The target is a PadR family transcriptional regulator from an unclassified Streptomyces.

Target sequence, which may cover only one domain: MANEIFAKVVVSILAGGDPAAYLRAQQAAHKARMRELTAVKTGPGADLATVLSADYALNHLDADLRWMTTTGARLTTLTSEVETT

Starting binder sequence: SVDLVEDFLDNSDAFRELFDFLMDNGSFHLLIAFLKVLLIAAEDDDDDVEDKFEDAFKKAIKSSGLSSDDRDQAYYYYRKAFDDFKEFKKAN

Folding the sequences together gives this model.
Amino acid sequence: MANEIFAKVVVSILAGGDPAAYLRAQQAAHKARMRELTAVKTGPGADLATVLSADYALNHLDADLRWMTTTGARLTTLTSEVETT
Amino acid sequence: SVDLVEDFLDNSDAFRELFDFLMDNGSFHLLIAFLKVLLIAAEDDDDDVEDKFEDAFKKAIKSSGLSSDDRDQAYYYYRKAFDDFKEFKKAN
């Protein structure tokens, strides 16, 4: 979920961790899950229910990836905002 | 610990409700304040953690620019999520 990821990025900043590394790990995990779902969706015998279920999950994972890309590009600004609050 | 806080964030419906309320109201500073208090509470077994929570949250809410109704709602969600964290900590 994007809200847990956002909160954990903030926690990583507050605790002196590596938010960029955390985001990279989450992006890799999302991409791996998307590859699994794509294989299921395009597999032989995939019925409509399977395709629609996979597409629903793929759309959510894709939205999460876009948000993580945007957040990663803005980590310097985000860190400054967290540190001045 | 940081791990305790992160596990809580993954598992709390009360936190999800707080998060959604804060983001809908553009209240990023209130999210930071909550997470700071959780990190303190994760490391501190002292009885005065409640007083530190109350002081920090009321101060953050007062300075937030929210309407009176939204400040009351923010406090409700803060209280609910912080109480859920205390129960989570006891169980873990």

All structures and outcomes here come from a structure prediction model, not from measurement, and real binding may differ.

## Trial 1: H29K

H29, in the binder's third helix, rests against the target's T85 and forms a hydrogen bond with it. Swapping it for lysine is predicted to be tolerated, and the starting sequence remains the best design so far. K29 keeps the contact without the hydrogen bond, which suggests that the bond contributes little.

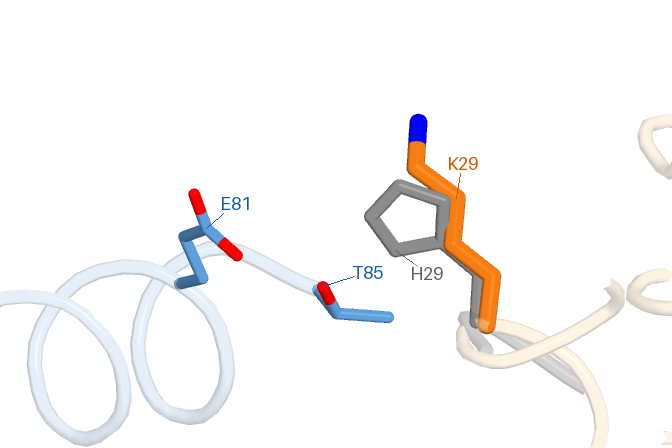
H29K beside target E81 and T85, with the old side chain in gray, the new one in orange and target residues in blue. The close-ups each come from a single predicted structure, whose polar contacts are dashed; the text goes by what most predictions agree on, which may be fewer bonds.

## Trial 2: V5I/F28A/I32L

The binder's V5 grazes target V11, F28 lies against target F6, V10, L78 and V82, and I32 meets target V82 and T85. The variant is expected to be a weaker binder and is dropped. I5 changes little, A28 loses touch with the hydrophobic patch, and L32 trades T85 for V10. Binder H29 also leaves T85, while K36 gains a hydrogen bond there. Removing the large ring may cost the most, but no swap is isolated.

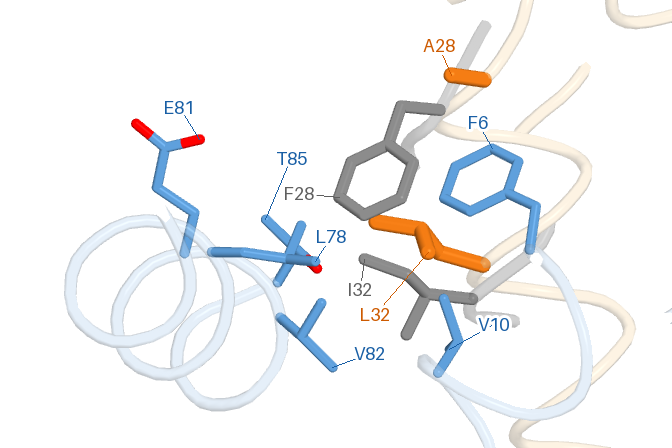
I32L and F28A with target F6, V10, L78, E81, V82 and T85.

## Trial 3: K36Q

The binder's K36, in helix 3, leans on target L14 and donates a hydrogen bond to the backbone of target T85. With glutamine, the predicted effect is neutral, so lysine stays. Q36 retains only the L14 contact, implying that this backbone bond is dispensable.

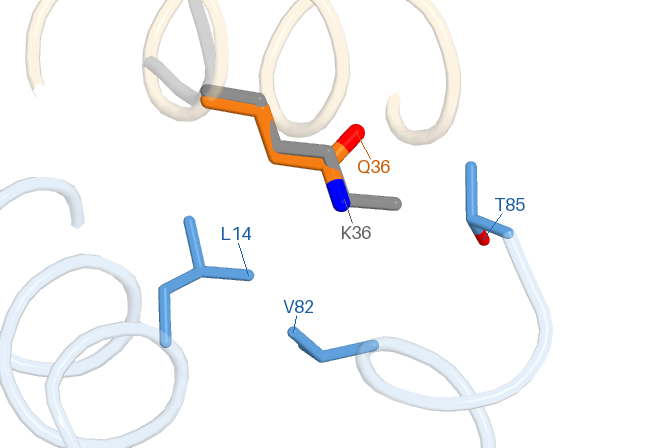
K36Q near target L14, V82 and T85.

## Trial 4: I32T/L35R

Both swaps fall in binder helix 3, where I32 touches target V82 and T85, and L35 covers target A7, V10 and V11. The pair is predicted to be severely damaging and is discarded. The model can no longer place the binder reliably, so the new contacts are unknown. A plausible cause is arginine's bulk and charge against a nonpolar surface, although the polar threonine may add to it.

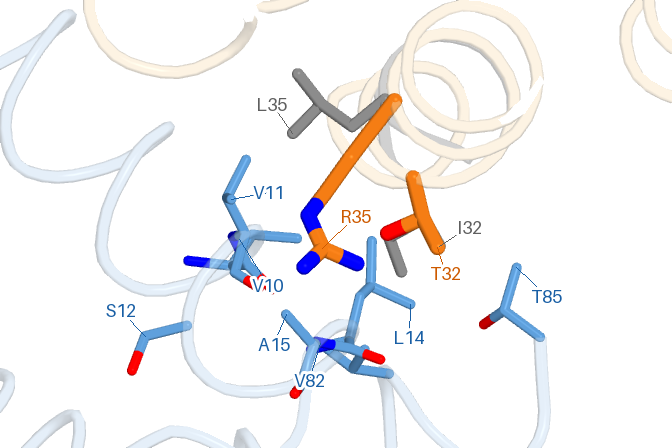
L35R and I32T, laid onto the earlier design's pose, with target V10, V11, S12, L14, A15, V82 and T85.

## Trial 5: L9K

L9, in the binder's first helix, sits against target A7. The lysine variant is far less likely to bind, by the model, and is rejected. K9 reaches target A7 and K8, and binder V2 and E6 pick up target A15 and V11, but binder D10 loses its salt bridge to K8. A positive charge beside K8 probably disturbs that pairing and is costly to bury.

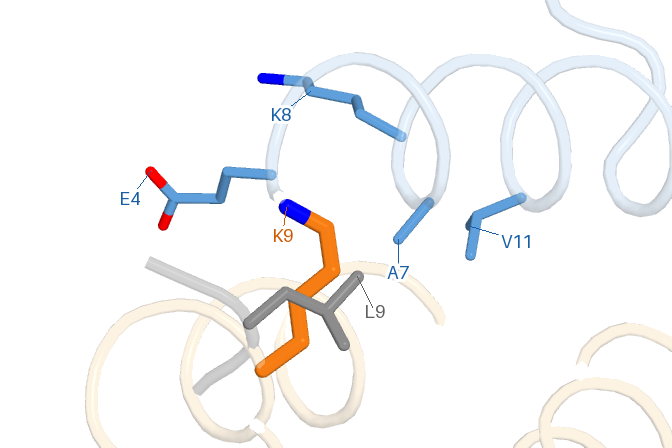
L9K among target E4, A7, K8 and V11.

## Trial 6: E6S/R16S/K86L

The binder's E6 touches target K8, R16 in helix 2 forms a salt bridge with target E4, and K86 in helix 5 makes no lasting contact. Predicted binding is essentially unchanged, and the swaps are not kept. S6 only brushes K8, S16 hydrogen bonds to target N3, and L86 stays off the interface. Binder D10 now lies near the similarly charged E4. The R16 salt bridge appears replaceable.

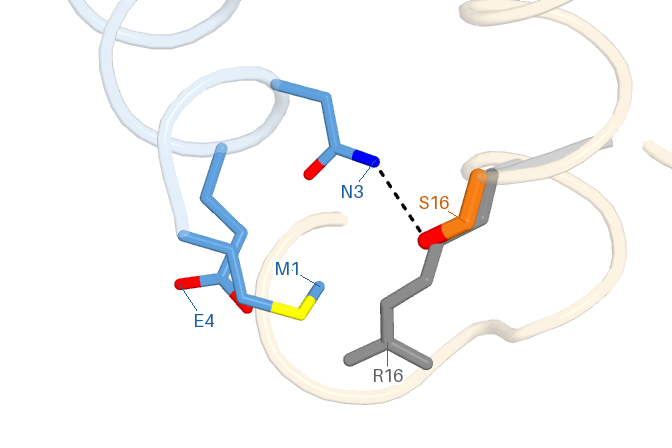
R16S beside target M1, N3 and E4.

## Trial 7: D10N/R16M

These swaps neutralize binder D10 and R16, which form salt bridges with target K8 and E4, respectively. The predicted effect is negative, and the best design so far stands. N10 still hydrogen bonds to K8, while M16 scarcely reaches target N3. Since trial 6 tolerates losing R16, the missing charge at position 10 is the likelier cause.

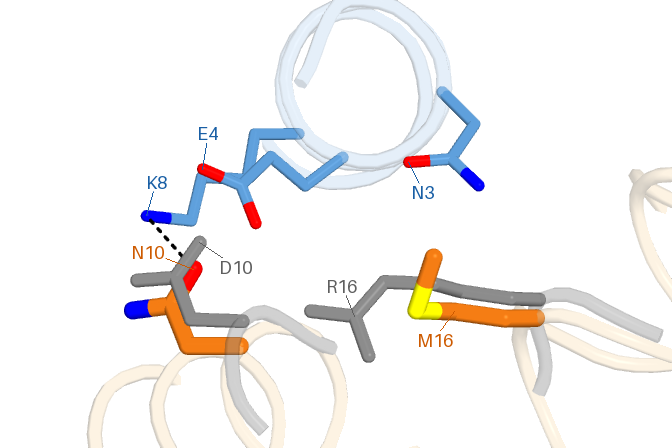
D10N and R16M with target N3, E4 and K8.

## Trial 8: F19M/K36M

Binder F19, in helix 2, rests on target N3 and F6, while K36 meets target L14 and the T85 backbone. The two methionines are predicted to be tolerated but are not adopted. M19 keeps the ring's partners and adds target A7, and M36 holds only L14. Binder D20 gains a hydrogen bond to N3, and E6 leaves target K8. A flexible hydrophobic chain seems an adequate substitute for the ring.

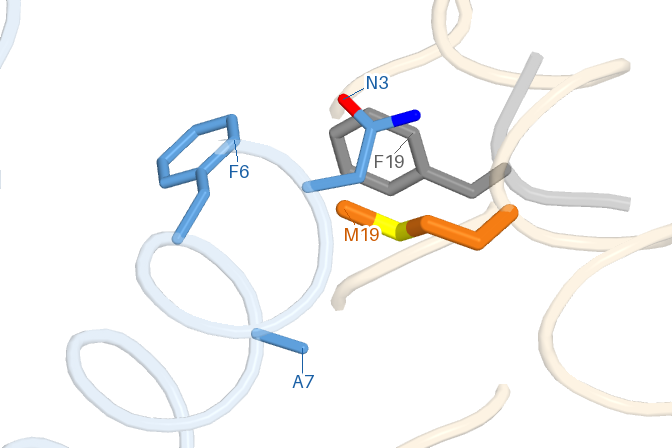
F19M against target N3, F6 and A7.

## Trial 9: L9T/H29L/I32T

Binder L9 contacts target A7, H29 hydrogen bonds to target T85, and I32 lies against target V82 and T85. This combination is expected to be a weaker binder and is set aside. The new side chains keep the same neighbors, without the hydrogen bond. Binder V2 and E6 gain target A15 and V11, but L35 loses A7 and D10 approaches the acidic target E4. Smaller, more polar threonines may fill these sites less well. The binder still docks with T32, which points further to L35R in trial 4.

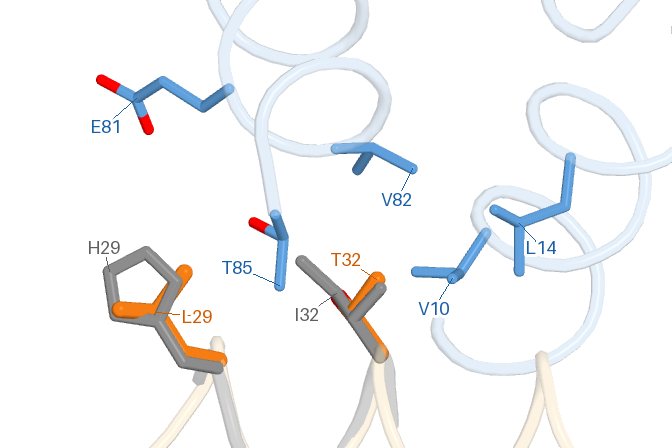
I32T and H29L with target V10, L14, E81, V82 and T85.

## Trial 10: R16K

Binder R16 pairs with the negative charge of target E4. With lysine, the design is about as likely to bind, by the model, and arginine is retained. K16 forms the same salt bridge, as is reasonable for another long, positive side chain.

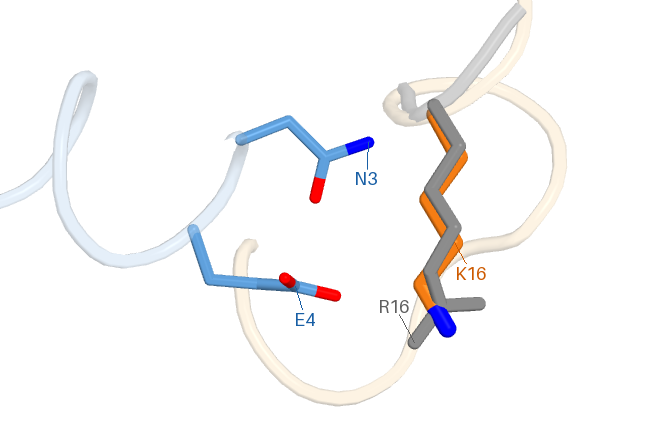
R16K next to target N3 and E4.

## Trial 11: D20K/F28Y/H29Q

The binder's D20 grazes target N3, F28 covers target F6, V10, L78 and V82, and H29 bonds to target T85. The predicted effect is neutral, leaving the best design so far in place. K20 makes no lasting contact, Q29 rests on T85, and Y28 only brushes target E81. The contacts do not explain why leaving the hydrophobic patch costs so little, and they caution against blaming trial 2 on that loss alone.

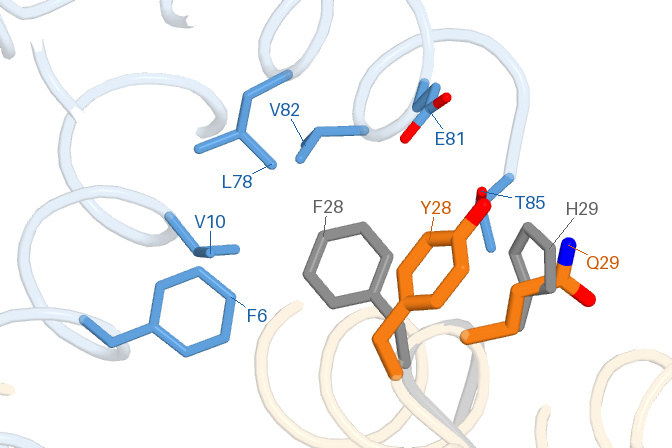
F28Y and H29Q with target F6, V10, L78, E81, V82 and T85.

## Trial 12: D10L

D10, in binder helix 1, forms the salt bridge to target K8. Leucine here is predicted to be damaging and is not kept. L10 lies against target E4 instead, and binder V2 gains target A15. Nonpolar contact apparently cannot replace the charge pair.

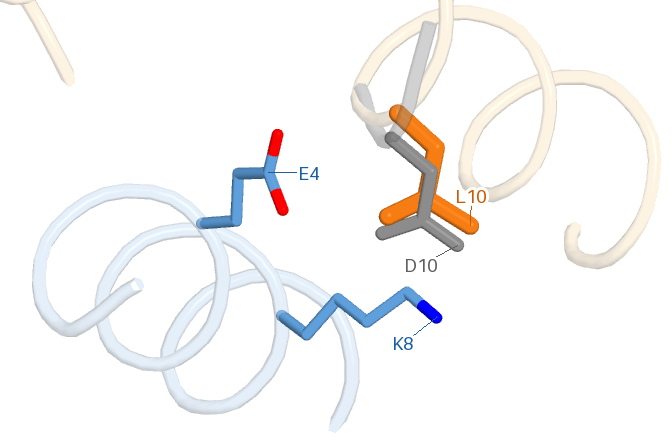
D10L near target E4 and K8.

## Trial 13: L9I

Binder L9 touches only A7 on the target. The isoleucine variant is expected to be a stronger binder and becomes the best design so far. I9 spreads across target E4, A7 and K8. Branching closer to the backbone probably fits this stretch of helix better, without the charge that lysine brings.

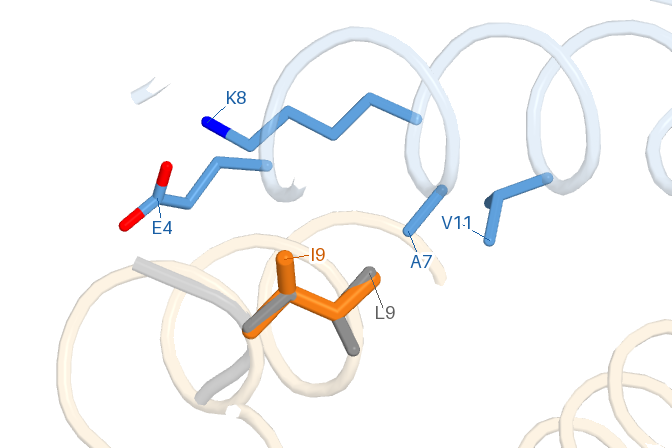
L9I among target E4, A7, K8 and V11.

## Trial 14: E6F/Q73K

Binder E6 lies along target K8, whereas Q73 in helix 5 has no regular partner on the target. The swaps are predicted to be tolerated, without gain, and are not carried forward. The new phenylalanine reaches target K8, V11 and Y22, binder V5 and L39 close on V11, and K73 stays clear. A broader interface evidently need not improve the prediction.

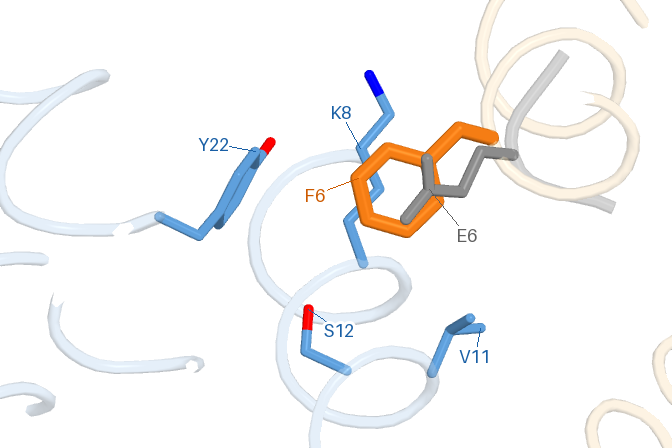
E6F with target K8, V11, S12 and Y22.

## Trial 15: I9V/F19T/H29V

Binder I9 spans target E4, A7 and K8, F19 meets target N3 and F6, and H29 bonds to target T85. The variant is less likely to bind, by the model, and is dropped. V9 and V29 only skim their former partners, and T19 keeps just N3. Binder F28 loses target V10 and L78, although V2 gains target A15, and D20 and M23 engage N3. Shrinking several side chains together probably loosens the fit.

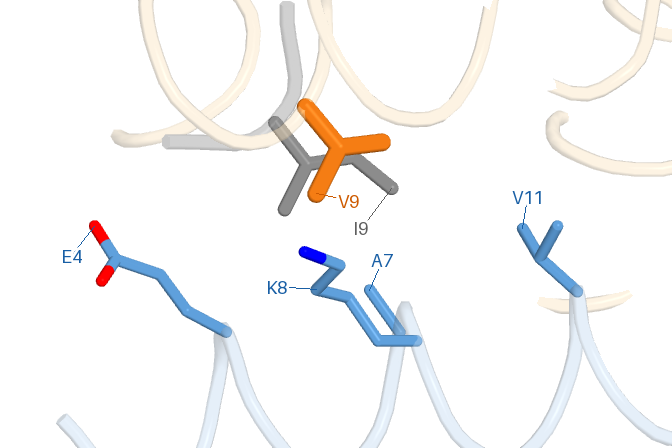
I9V beside target E4, A7, K8 and V11.

## Trial 16: D10A

Binder D10 still supplies the negative partner for target K8. With alanine, the predicted effect is negative, so aspartate stays. A10 touches target E4, and binder I9 loses K8. Every uncharged replacement tried here has fared worse, supporting a role for the charge itself.

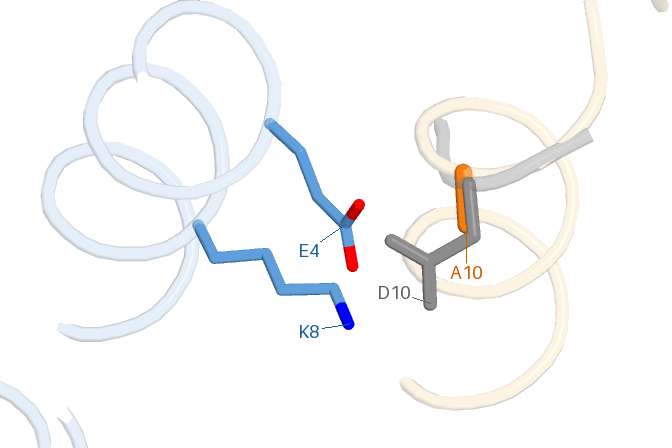
D10A near target E4 and K8.

## Trial 17: E6F/I32V/K36R

Binder E6 contacts target K8, I32 meets target V82 and T85, and K36 engages target L14 and the T85 backbone. Together the swaps are predicted to be advantageous, giving a new best design so far. Binder F6 reaches target K8, V11 and Y22, V32 adds L14, and R36 hydrogen bonds to the backbones of both V82 and T85. Binder V5 and L39 gain V11, while H29 no longer rests on T85.

Arginine's branched tip suits the exposed carbonyls at the end of a helix. Since E6F brings no gain in trial 14, the benefit probably involves the helix 3 swaps, alone or together with it.

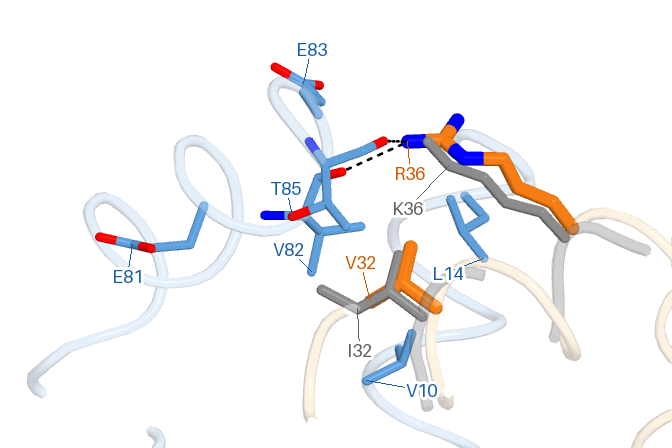
I32V and K36R with target V10, L14, E81, V82, E83 and T85.

## Trial 18: F6Q/R36F

The binder's F6 lies against target K8, V11 and Y22, and R36 meets target L14 and the V82 and T85 backbones. This variant is expected to be a weaker binder and is rejected. Q6 keeps only K8, F36 keeps only L14, and binder V5 and L39 withdraw from V11. Either the lost packing or the lost hydrogen bonds could be responsible.

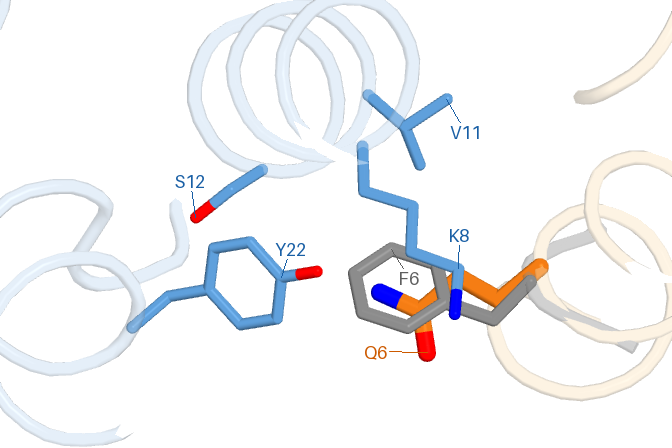
F6Q with target K8, V11, S12 and Y22.

## Trial 19: A41V/D47K

Neither A41 in binder helix 3 nor D47 in helix 4 keeps contact with the target. The predicted effect is positive, and this becomes the best design so far. V41 and K47 also stay off the interface, and binder M23 loses target F6. The contacts offer no explanation, though an effect on the binder's own fold is possible.

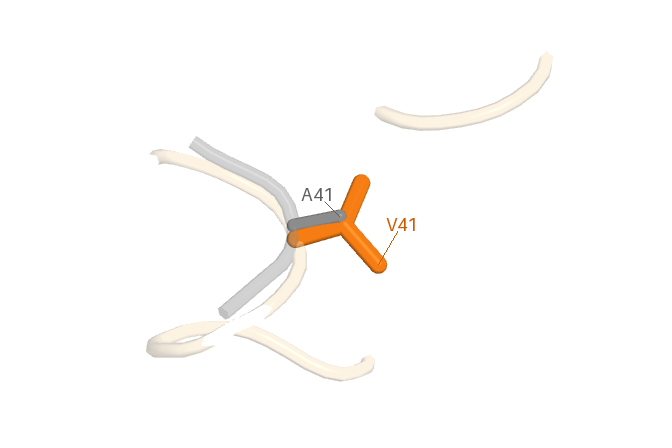
A41V, with no target residue close enough to be drawn.

## What the target favors

The best design overall carries E6F/L9I/I32V/K36R/A41V/D47K. It is expected to be a much stronger binder than the start, and its interface is modelled with confidence.

Final binder sequence: SVDLVFDFIDNSDAFRELFDFLMDNGSFHLLVAFLRVLLIVAEDDDKDVEDKFEDAFKKAIKSSGLSSDDRDQAYYYYRKAFDDFKEFKKAN

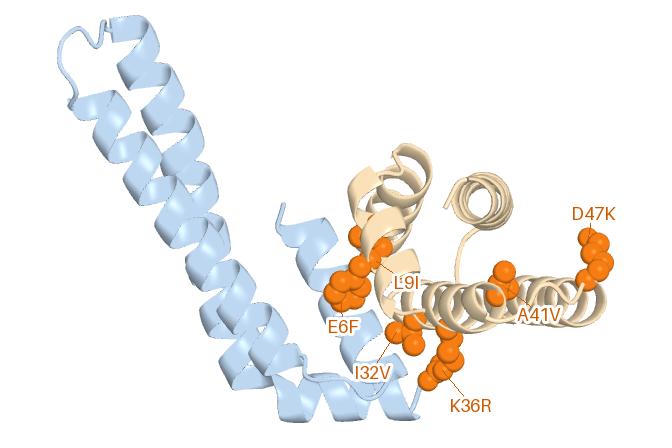
The final complex, with the target in pale blue, the binder in pale orange and side chains that differ from the start as orange spheres.

The predictions favor a hydrophobic binder face over target A7, V10, V11 and L14. Binder I9 and L35 appear central, with isoleucine preferred to leucine at position 9, and V5, F15, V32 and L39 complete the surface. Binder positions 19 and 28 seem to suit large side chains near target F6, though variants with M19 or Y28 are tolerated.

Around this face, the predictions favor aspartate at binder position 10, paired with target K8. They also favor the combination of binder F6 near target V11 and Y22, V32 against target V82, and R36 bonding to the target backbone. Binder positions 16 and 29 are more permissive.

The changes to avoid, by the model, are a positive charge at binder position 9 and probably 35, loss of the negative charge at position 10, and shrinking several hydrophobic side chains at once.